Side-chain variants of a nanobody against a HigA family antidote protein

The surface covered by this nanobody is a largely hydrophobic patch of helices and connecting loops, bordered by acidic side chains, on a HigA family addiction module antidote protein from Sutterella. All structures and outcomes described here come from a structural model and are plausible predictions that have not been checked by experiment.

Target sequence: MAQQNKGKGRSRRSGSGSTKGQNTLQHPGAVLAQILEDTPTALAAKWFSLSEAELLAVLEGRAPMTAAMAQQAGAVFGTGSAPWLEMQSAWDAAHAETNAPQH

Starting nanobody sequence: QWQLVESGGGLVQAGGSLRLSCTASGFTSIYVIMGWYRQTAGNEREWVAFIYNSRKASYADSVKGRFTISRDNAKNTVYLQMNSLKPEDTAVYYCAAKELALGRGILVVKKYWGQGTPVTVSS

Predicted structure:
């Protein structure tokens, strides 16, 4: 008589996936805002060759991080530009159907 | 286990100098942004200086020209050279680090604080 060895109740596995969508939807400006939180906006704007208003728009997710800005962020913080561009691209893809001008 | 180990605080006369150091260990990422904050009794911590991997640095206006931040990326150590010290520089100085961790094509920022090193500038 073989003893069935495994009872199981793996119902806990199915309840994950609470943080996944948030991470993929983060605007790169939100990450930049965390890094710069204590740096005066006027100084940081000079680093990116932007006006303060232009920088704030990116930090608040109202304007995209451009390729030039991603390149500068990559150089200043040592990450390279790729992670910044990937975050912006993922943000754009997630929002293309709602807000982008279509034609 | 990550650690931030500060040293160099103490008592000094006005006009004197101190050099603070902070070593970060146990971080797995090379993207560690480091700097200094300070706090006086009854006030919020205020930014003093940051330095990035590019060695681009920024300073609070109250310390420009007197304080210099530098880093040794090989040792994950930052230094704050404090010259021409004034009694208003009296505070607990905290090393801070922001680790940029890459996870599946995103950056996550994690912040870390040292325990603080007291600096007293007597008149």
């Amino acid at each position: 008589m073989a003893q069935q060895n495994k009872g199981k109740g793996r119902s806990r596995r199915s309840g994950s996936g609470s943080t996944k969508g948030q991470n993929t939807l983060q605007h790169p400006g939100a990450v930049l805002a965390q890094i710069l939180e204590d740096t005066p906006t006027a100084l940081a704007a000079k680093w990116f060759s932007l006006s303060e208003a232009e920088l704030l728009a990116v930090l608040e997710g109202r304007a995209p991080m451009t390729a030039a800005m991603a390149q500068q962020a990559g150089a200043v913080f040592g990450t390279g530009s790729a992670p910044w561009l990937e975050m912006q691209s993922a943000w754009d893809a997630a929002h293309a159907e709602t807000n982008a001008p279509q034609h | 286990q990550w650690q931030l180990v500060e040293s160099g605080g103490g008592l000094v006369q006005a006009g004197g100098s101190l050099r603070l150091s902070c070593t970060a260990s146990g971080f797995t990422s090379i993207y560690v942004i480091m700097g200094w904050y300070r706090q006086t009794a009854g006030n919020e911590r205020e930014w003093v200086a940051f330095i990035y991997n590019s060695r681009k640095a920024s300073y609070a206006d109250s310390v420009k020209g007197r304080f210099t931040i530098s880093r040794d990326n090989a040792k994950n150590t930052v230094y704050l050279q404090m010259n021409s010290l004034k009694p208003e520089d009296t505070a607990v100085y905290y090393c801070a680090a922001k680790e940029l961790a890459l996870g599946r094509g995103i950056l996550v920022v994690k912040k870390y604080w040292g325990q603080g090193t007291p600096v007293t500038v007597s008149s």

Residues are numbered sequentially along each chain, without an antibody numbering scheme. At the start, the binder's CDR1 and CDR2 loops cover target Trp47 and Val76 to Thr79, its CDR3 reaches the regions around Ile35 and Pro83, and its framework meets Asp38. Each step mutates the best design so far, called the incumbent, and mutations are carried forward only when they improve on it.

Step 1 changes binder leucine 100, a CDR3 residue resting on target Ile35, to isoleucine. The mutation is predicted to be neutral and is not kept. Ile100 still meets Ile35 and also reaches target Thr79, suggesting that either aliphatic shape fits here.

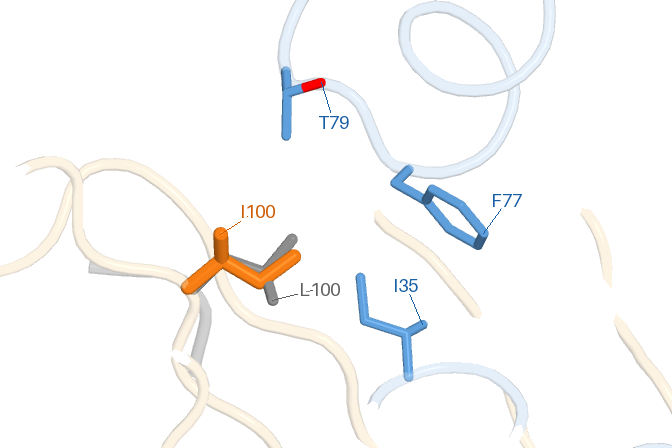
Leucine 100 to isoleucine, with the old side chain in gray, the new one in orange, and target Ile35, Phe77 and Thr79 in blue. Here and below, any dashes link polar atoms that lie close in one sampled model; some don't hold up in repeat predictions, and the text doesn't count them.

In step 2, the same leucine 100, against target Ile35, is mutated to histidine. The result is far inferior by the score. The model cannot place this binder with confidence, so its contacts are unknown, but a polar ring is probably a poor match for the nonpolar surroundings.

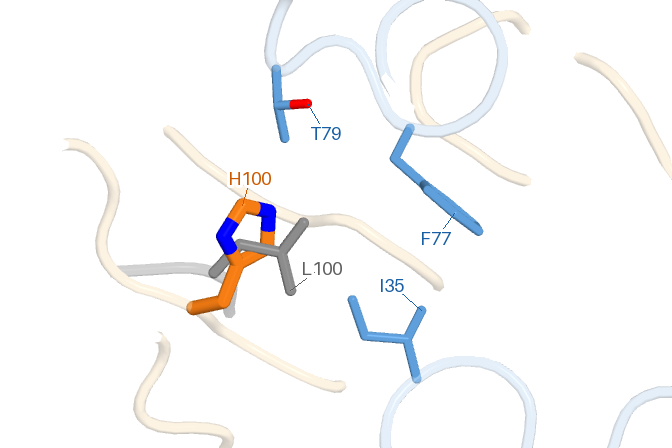
Leucine 100 to histidine, with target Ile35, Phe77 and Thr79.

Step 3 pairs two binder mutations, serine 54 to glutamate and lysine 111 to threonine. Ser54 in CDR2 hydrogen bonds to the backbone of target Val76, and Lys111 in CDR3 forms a salt bridge with target Glu37. Together they are predicted to be neutral. Neither new residue holds a steady contact, but binder Asn53 gains a hydrogen bond to the Val76 backbone, which may offset the losses.

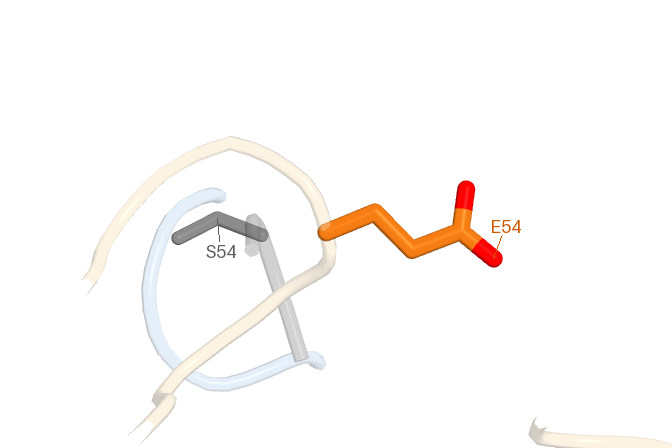
Serine 54 to glutamate, with the old binder overlaid on the new pose and no target residue near enough to draw.

Step 4 takes binder leucine 100 to glycine, removing the side chain that touches target Ile35. This is computed to be unfavorable, and no reliable pose emerges. Taken with the isoleucine and histidine variants, it suggests that the starting design depends on aliphatic bulk at this position.

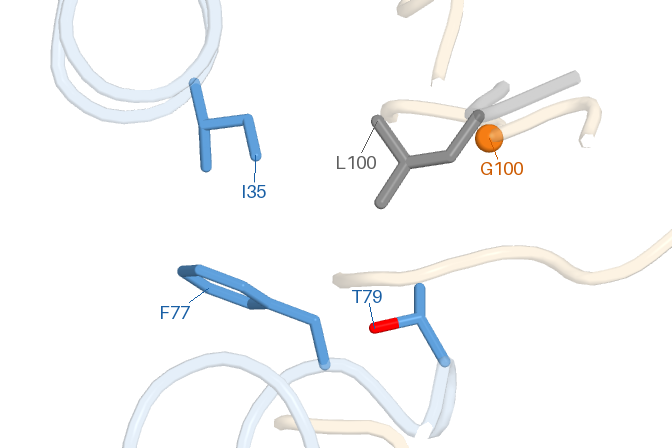
Leucine 100 to glycine, with target Ile35, Phe77 and Thr79.

Binder Tyr52, in CDR2, lies against target Trp47, Val76 and Phe77, and step 5 mutates this tyrosine to phenylalanine. The variant is about level with the incumbent by the score. Phe52 retains all three partners while nearby CDR1 contacts rearrange, so the ring appears to matter more than the hydroxyl in this background.

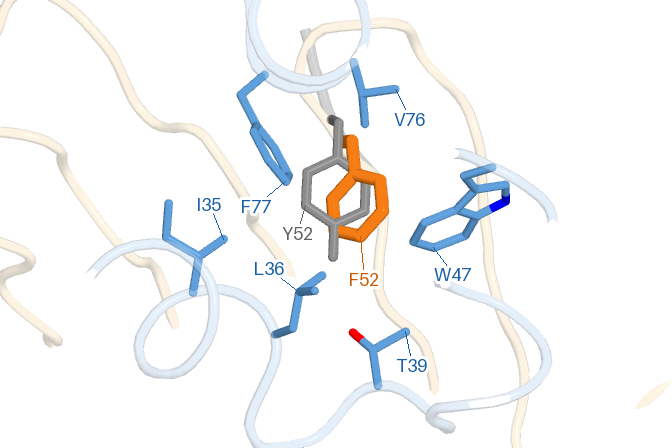
Tyrosine 52 to phenylalanine, among target Ile35, Leu36, Thr39, Trp47, Val76 and Phe77.

Step 6 changes binder serine 58, which touches target Trp47 from CDR2, to threonine. The predicted effect is neutral. Thr58 leans on target Leu43 instead, apparently trading one modest contact for another.

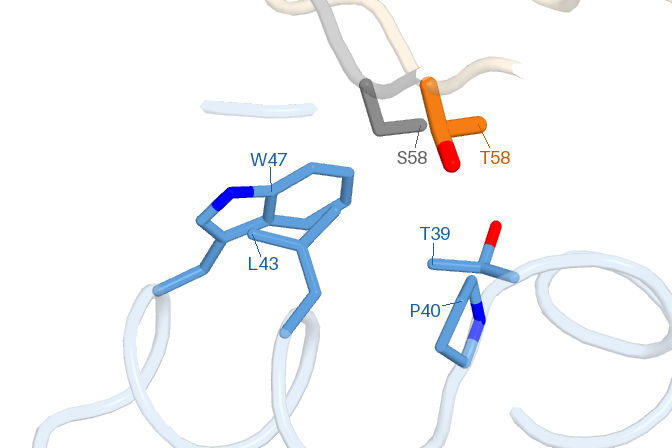
Serine 58 to threonine, with target Thr39, Pro40, Leu43 and Trp47.

Step 7 mutates binder glycine 105, which only grazes target Pro83, Glu86 and Met87 from CDR3, to glutamate. The computed outcome is essentially unchanged. Glu105 brushes target Lys20 and Gly21, probably too loosely for its charge to count. Elsewhere, binder Lys98 gains a salt bridge to target Asp38, and binder Leu107 leaves Pro83.

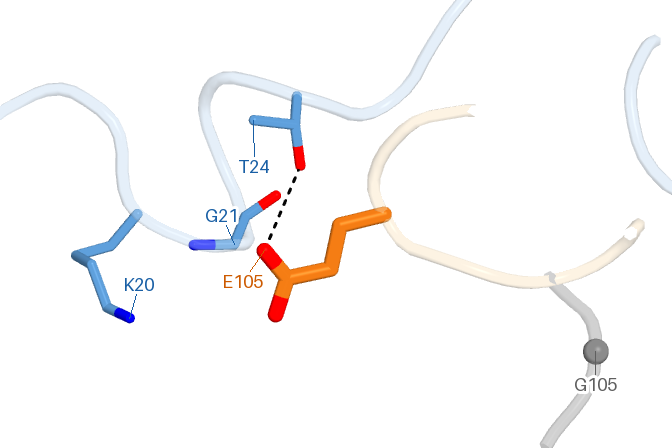
Glycine 105 to glutamate near target Lys20, Gly21 and Thr24, with the old binder overlaid on the new pose.

Step 8 combines tyrosine 31 to threonine in the binder's CDR1 with asparagine 53 to serine in CDR2. The tyrosine covers target Gly78 and Thr79, and the asparagine touches target Phe77. The pair is predicted to be neutral. Thr31 has no stable partner, but Ser53 hydrogen bonds to the Phe77 backbone. Binder Ile30 and Val32 settle on Thr79 and Phe77 respectively, perhaps standing in for the lost ring.

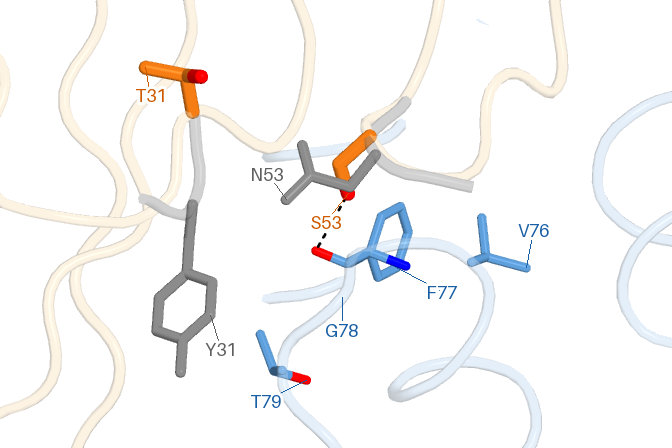
Asparagine 53 to serine and tyrosine 31 to threonine, with target Val76, Phe77, Gly78 and Thr79.

In step 9, binder serine 54, hydrogen bonded to the backbone of target Val76, is changed to tryptophan. By the score, the variant is neither superior nor inferior. The indole finds no lasting contact, and, as in step 3, the serine's bond seems dispensable.

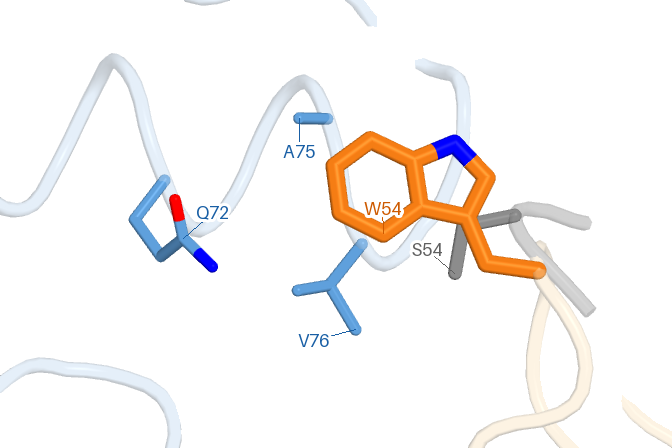
Serine 54 to tryptophan, with target Gln72, Ala75 and Val76.

Step 10 mutates binder leucine 107, a CDR3 residue lying on target Pro83, Trp84 and Met87, to tyrosine. The mutation is predicted to be strongly beneficial, and this variant becomes the incumbent. Tyr107 stays on Pro83 and Met87, hydrogen bonds to target Glu86, and uses its backbone to bond to target Gln26. The likely advantage is that the ring covers nonpolar surface while the hydroxyl reaches the acid beside it. Elsewhere, binder Val32 gains contact with target Ile35 and Phe77, while binder Leu100 leaves Ile35 and binder Tyr31 leaves target Gly78 and Thr79.

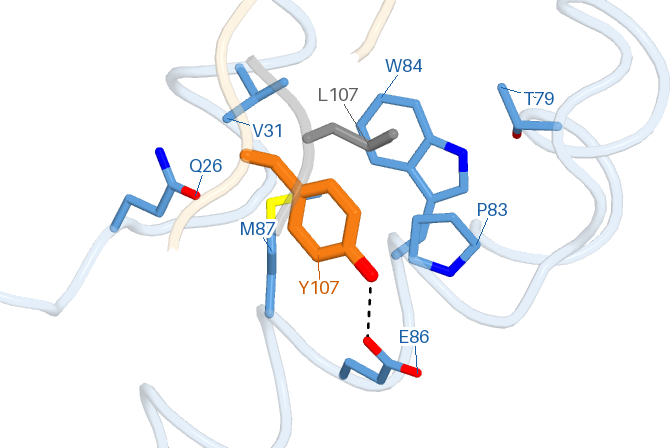
Leucine 107 to tyrosine, with target Gln26, Val31, Thr79, Pro83, Trp84, Glu86 and Met87.

Step 11 changes binder lysine 110, a CDR3 residue with no steady target contact, to asparagine. This is computed to be highly unfavorable. Asn110 has no stable partner either, but the pose shifts: binder Val32 loses target Ile35 and Phe77, and a backbone hydrogen bond between binder Asn53 and target Val76 disappears. The lysine may support the loop's shape, though its contacts do not explain the result.

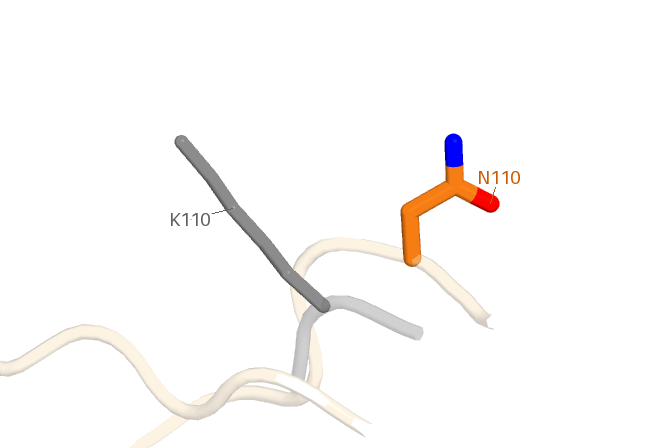
Lysine 110 to asparagine, with no target residue close enough to draw.

In step 12, binder isoleucine 106, which meets target Thr24 from CDR3, is mutated to asparagine. The prediction is neutral. Asn106 keeps the Thr24 contact, implying that a hydrophobic side chain is not required here.

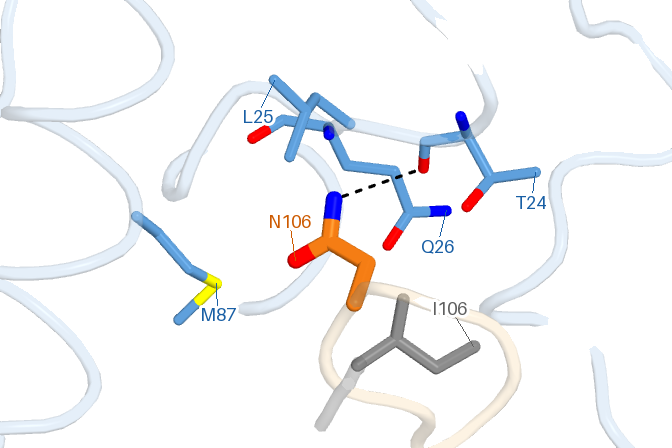
Isoleucine 106 to asparagine, with target Thr24, Leu25, Gln26 and Met87.

Step 13 takes the same isoleucine 106, beside target Thr24, to glutamine. The variant scores about the same as the incumbent. Gln106 rests on target Gln26 instead, consistent with a tolerant position at the rim of the interface.

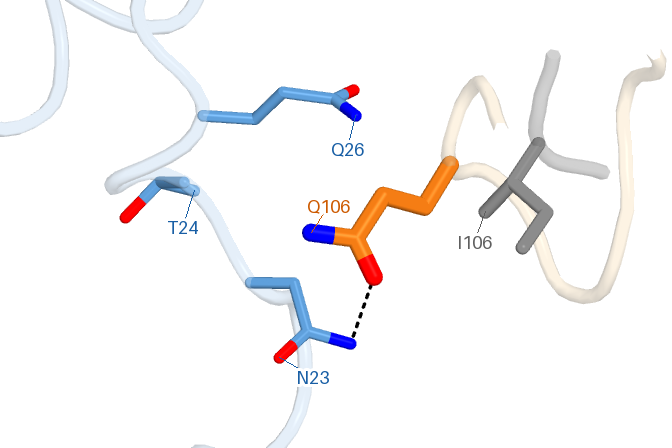
Isoleucine 106 to glutamine, with target Asn23, Thr24 and Gln26.

Step 14 mutates binder isoleucine 33, a CDR1 residue now only skimming target Ile35, to leucine. It is predicted to be neutral. Leu33 is just as marginal a contact, which may explain the small effect, although the backbone bond from binder Asn53 to target Val76 is lost.

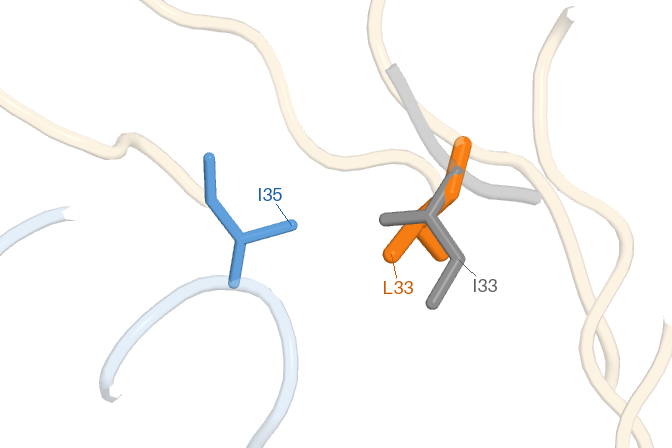
Isoleucine 33 to leucine, beside target Ile35.

Step 15 changes binder glycine 103, a CDR3 residue without a stable target partner, to isoleucine. The variant is superior by the score and replaces the incumbent, adding Ile103 to Tyr107. Ile103 makes no steady contact either, so the interface offers no direct explanation. One possibility is that a branched residue restrains a loop that glycine leaves flexible.

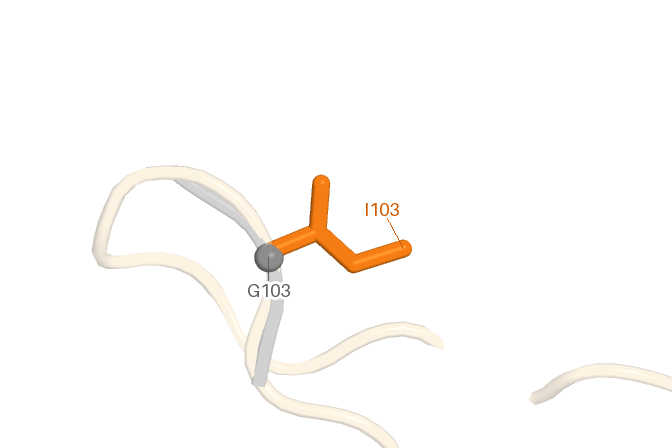
Glycine 103 to isoleucine, with no target residue within drawing range.

Step 16 combines binder tyrosine 52 to asparagine with tyrosine 107 to arginine. In the incumbent, Tyr52 hydrogen bonds to target Thr39 and lies against Trp47, Val76 and Phe77, while Tyr107 covers target Pro83 and Met87 and bonds to Glu86 and Gln26. The combination is predicted to be deleterious. Asn52 retains only Val76. Arg107 keeps most of the tyrosine's contacts and adds target Val31, but does not bond to Glu86 despite its positive charge. Either mutation, or both, could be responsible.

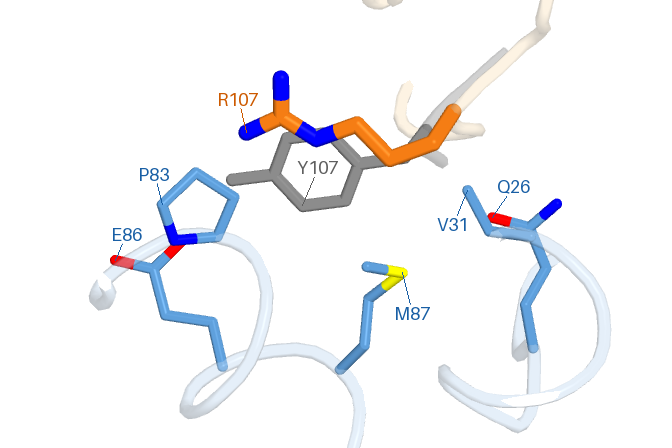
Tyrosine 107 to arginine, with target Gln26, Val31, Pro83, Glu86 and Met87.

In step 17, binder asparagine 53 is mutated to isoleucine. The asparagine touches target Phe77 and Gly78 and shares a backbone hydrogen bond with target Val76. The change is computed to be unfavorable. Ile53 keeps only Phe77, and binder Tyr52 no longer rests against target Thr39. Since serine is tolerated in step 8, a compact polar residue may fit this target loop better than a branched hydrophobic one.

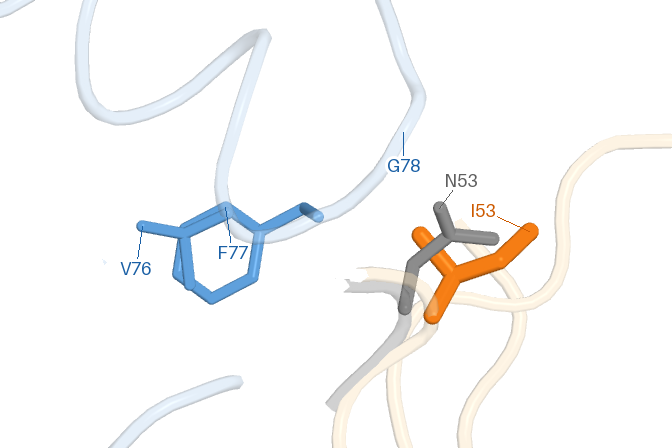
Asparagine 53 to isoleucine, with target Val76, Phe77 and Gly78.

Step 18 pairs binder tyrosine 31 to isoleucine with isoleucine 33 to glycine. The old residues make only glancing contact, with target Phe77 and Ile35 respectively. The pair is predicted to be beneficial and is carried forward. Neither new residue steadily touches the target, but binder Tyr52 now lies against target Ile35 and Leu36 and hydrogen bonds to the Ile35 backbone, while some framework contacts lapse. Reduced bulk in CDR1 may let that ring settle more closely, although the two mutations cannot be credited separately.

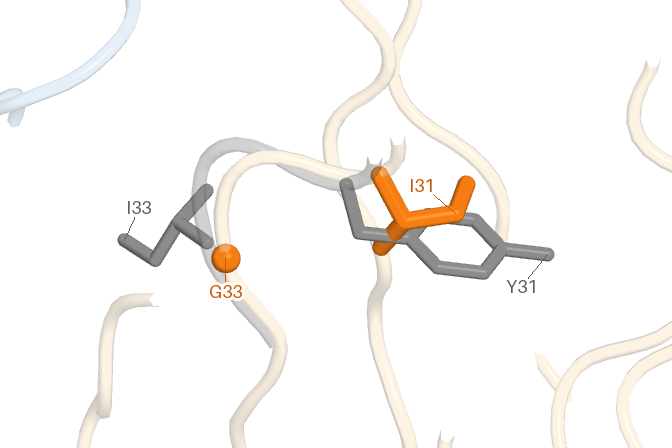
Tyrosine 31 to isoleucine and isoleucine 33 to glycine, with the old binder overlaid on the new pose and no target residue near enough to draw.

The best design overall carries Ile31, Gly33, Ile103 and Tyr107. It is far superior to the start by the score, and its interface is predicted with confidence.

Final nanobody sequence: QWQLVESGGGLVQAGGSLRLSCTASGFTSIIVGMGWYRQTAGNEREWVAFIYNSRKASYADSVKGRFTISRDNAKNTVYLQMNSLKPEDTAVYYCAAKELALIRGIYVVKKYWGQGTPVTVSS

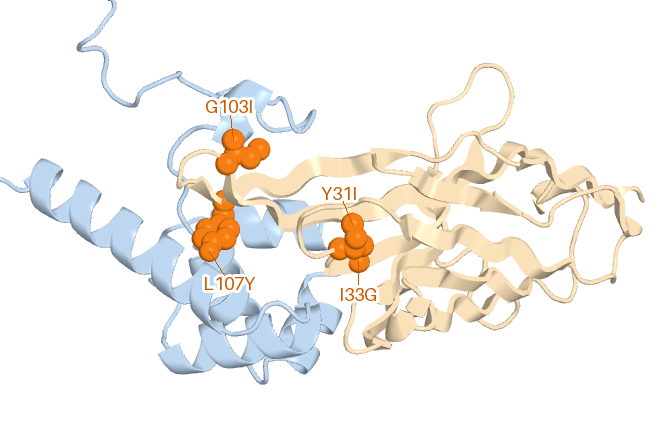
The whole final complex, with the target in pale blue, the binder in pale orange, and side chains that differ from the start as orange spheres.

The predictions favor a binder that places aromatic rings on two parts of this target. At binder position 107, tyrosine gives the largest gain, covering target Pro83 and Met87 while bonding to Glu86. At position 52, the ring sits among target Ile35, Leu36, Trp47 and Phe77, and phenylalanine serves about as well in the starting background. Binder Val32 and Val109 add nonpolar contact at Ile35, and a compact polar residue at 53 suits the target loop around Phe77. Binder Tyr37, Lys98 and Lys111 meet the acidic edge at Glu37 and Asp38, though the first two are untested and the third appears replaceable. Away from direct contact, the predictions prefer isoleucine to glycine at 103, and favor Ile31 together with Gly33.

Binder positions 54, 58, 105 and 106 accept the substitutions tried without predicted gain. The predictions argue against isoleucine at 53, asparagine at 52 combined with arginine at 107, and, at least in the starting background, histidine or glycine at 100. They also strongly disfavor asparagine in place of Lys110, even though that lysine makes no steady contact with the target.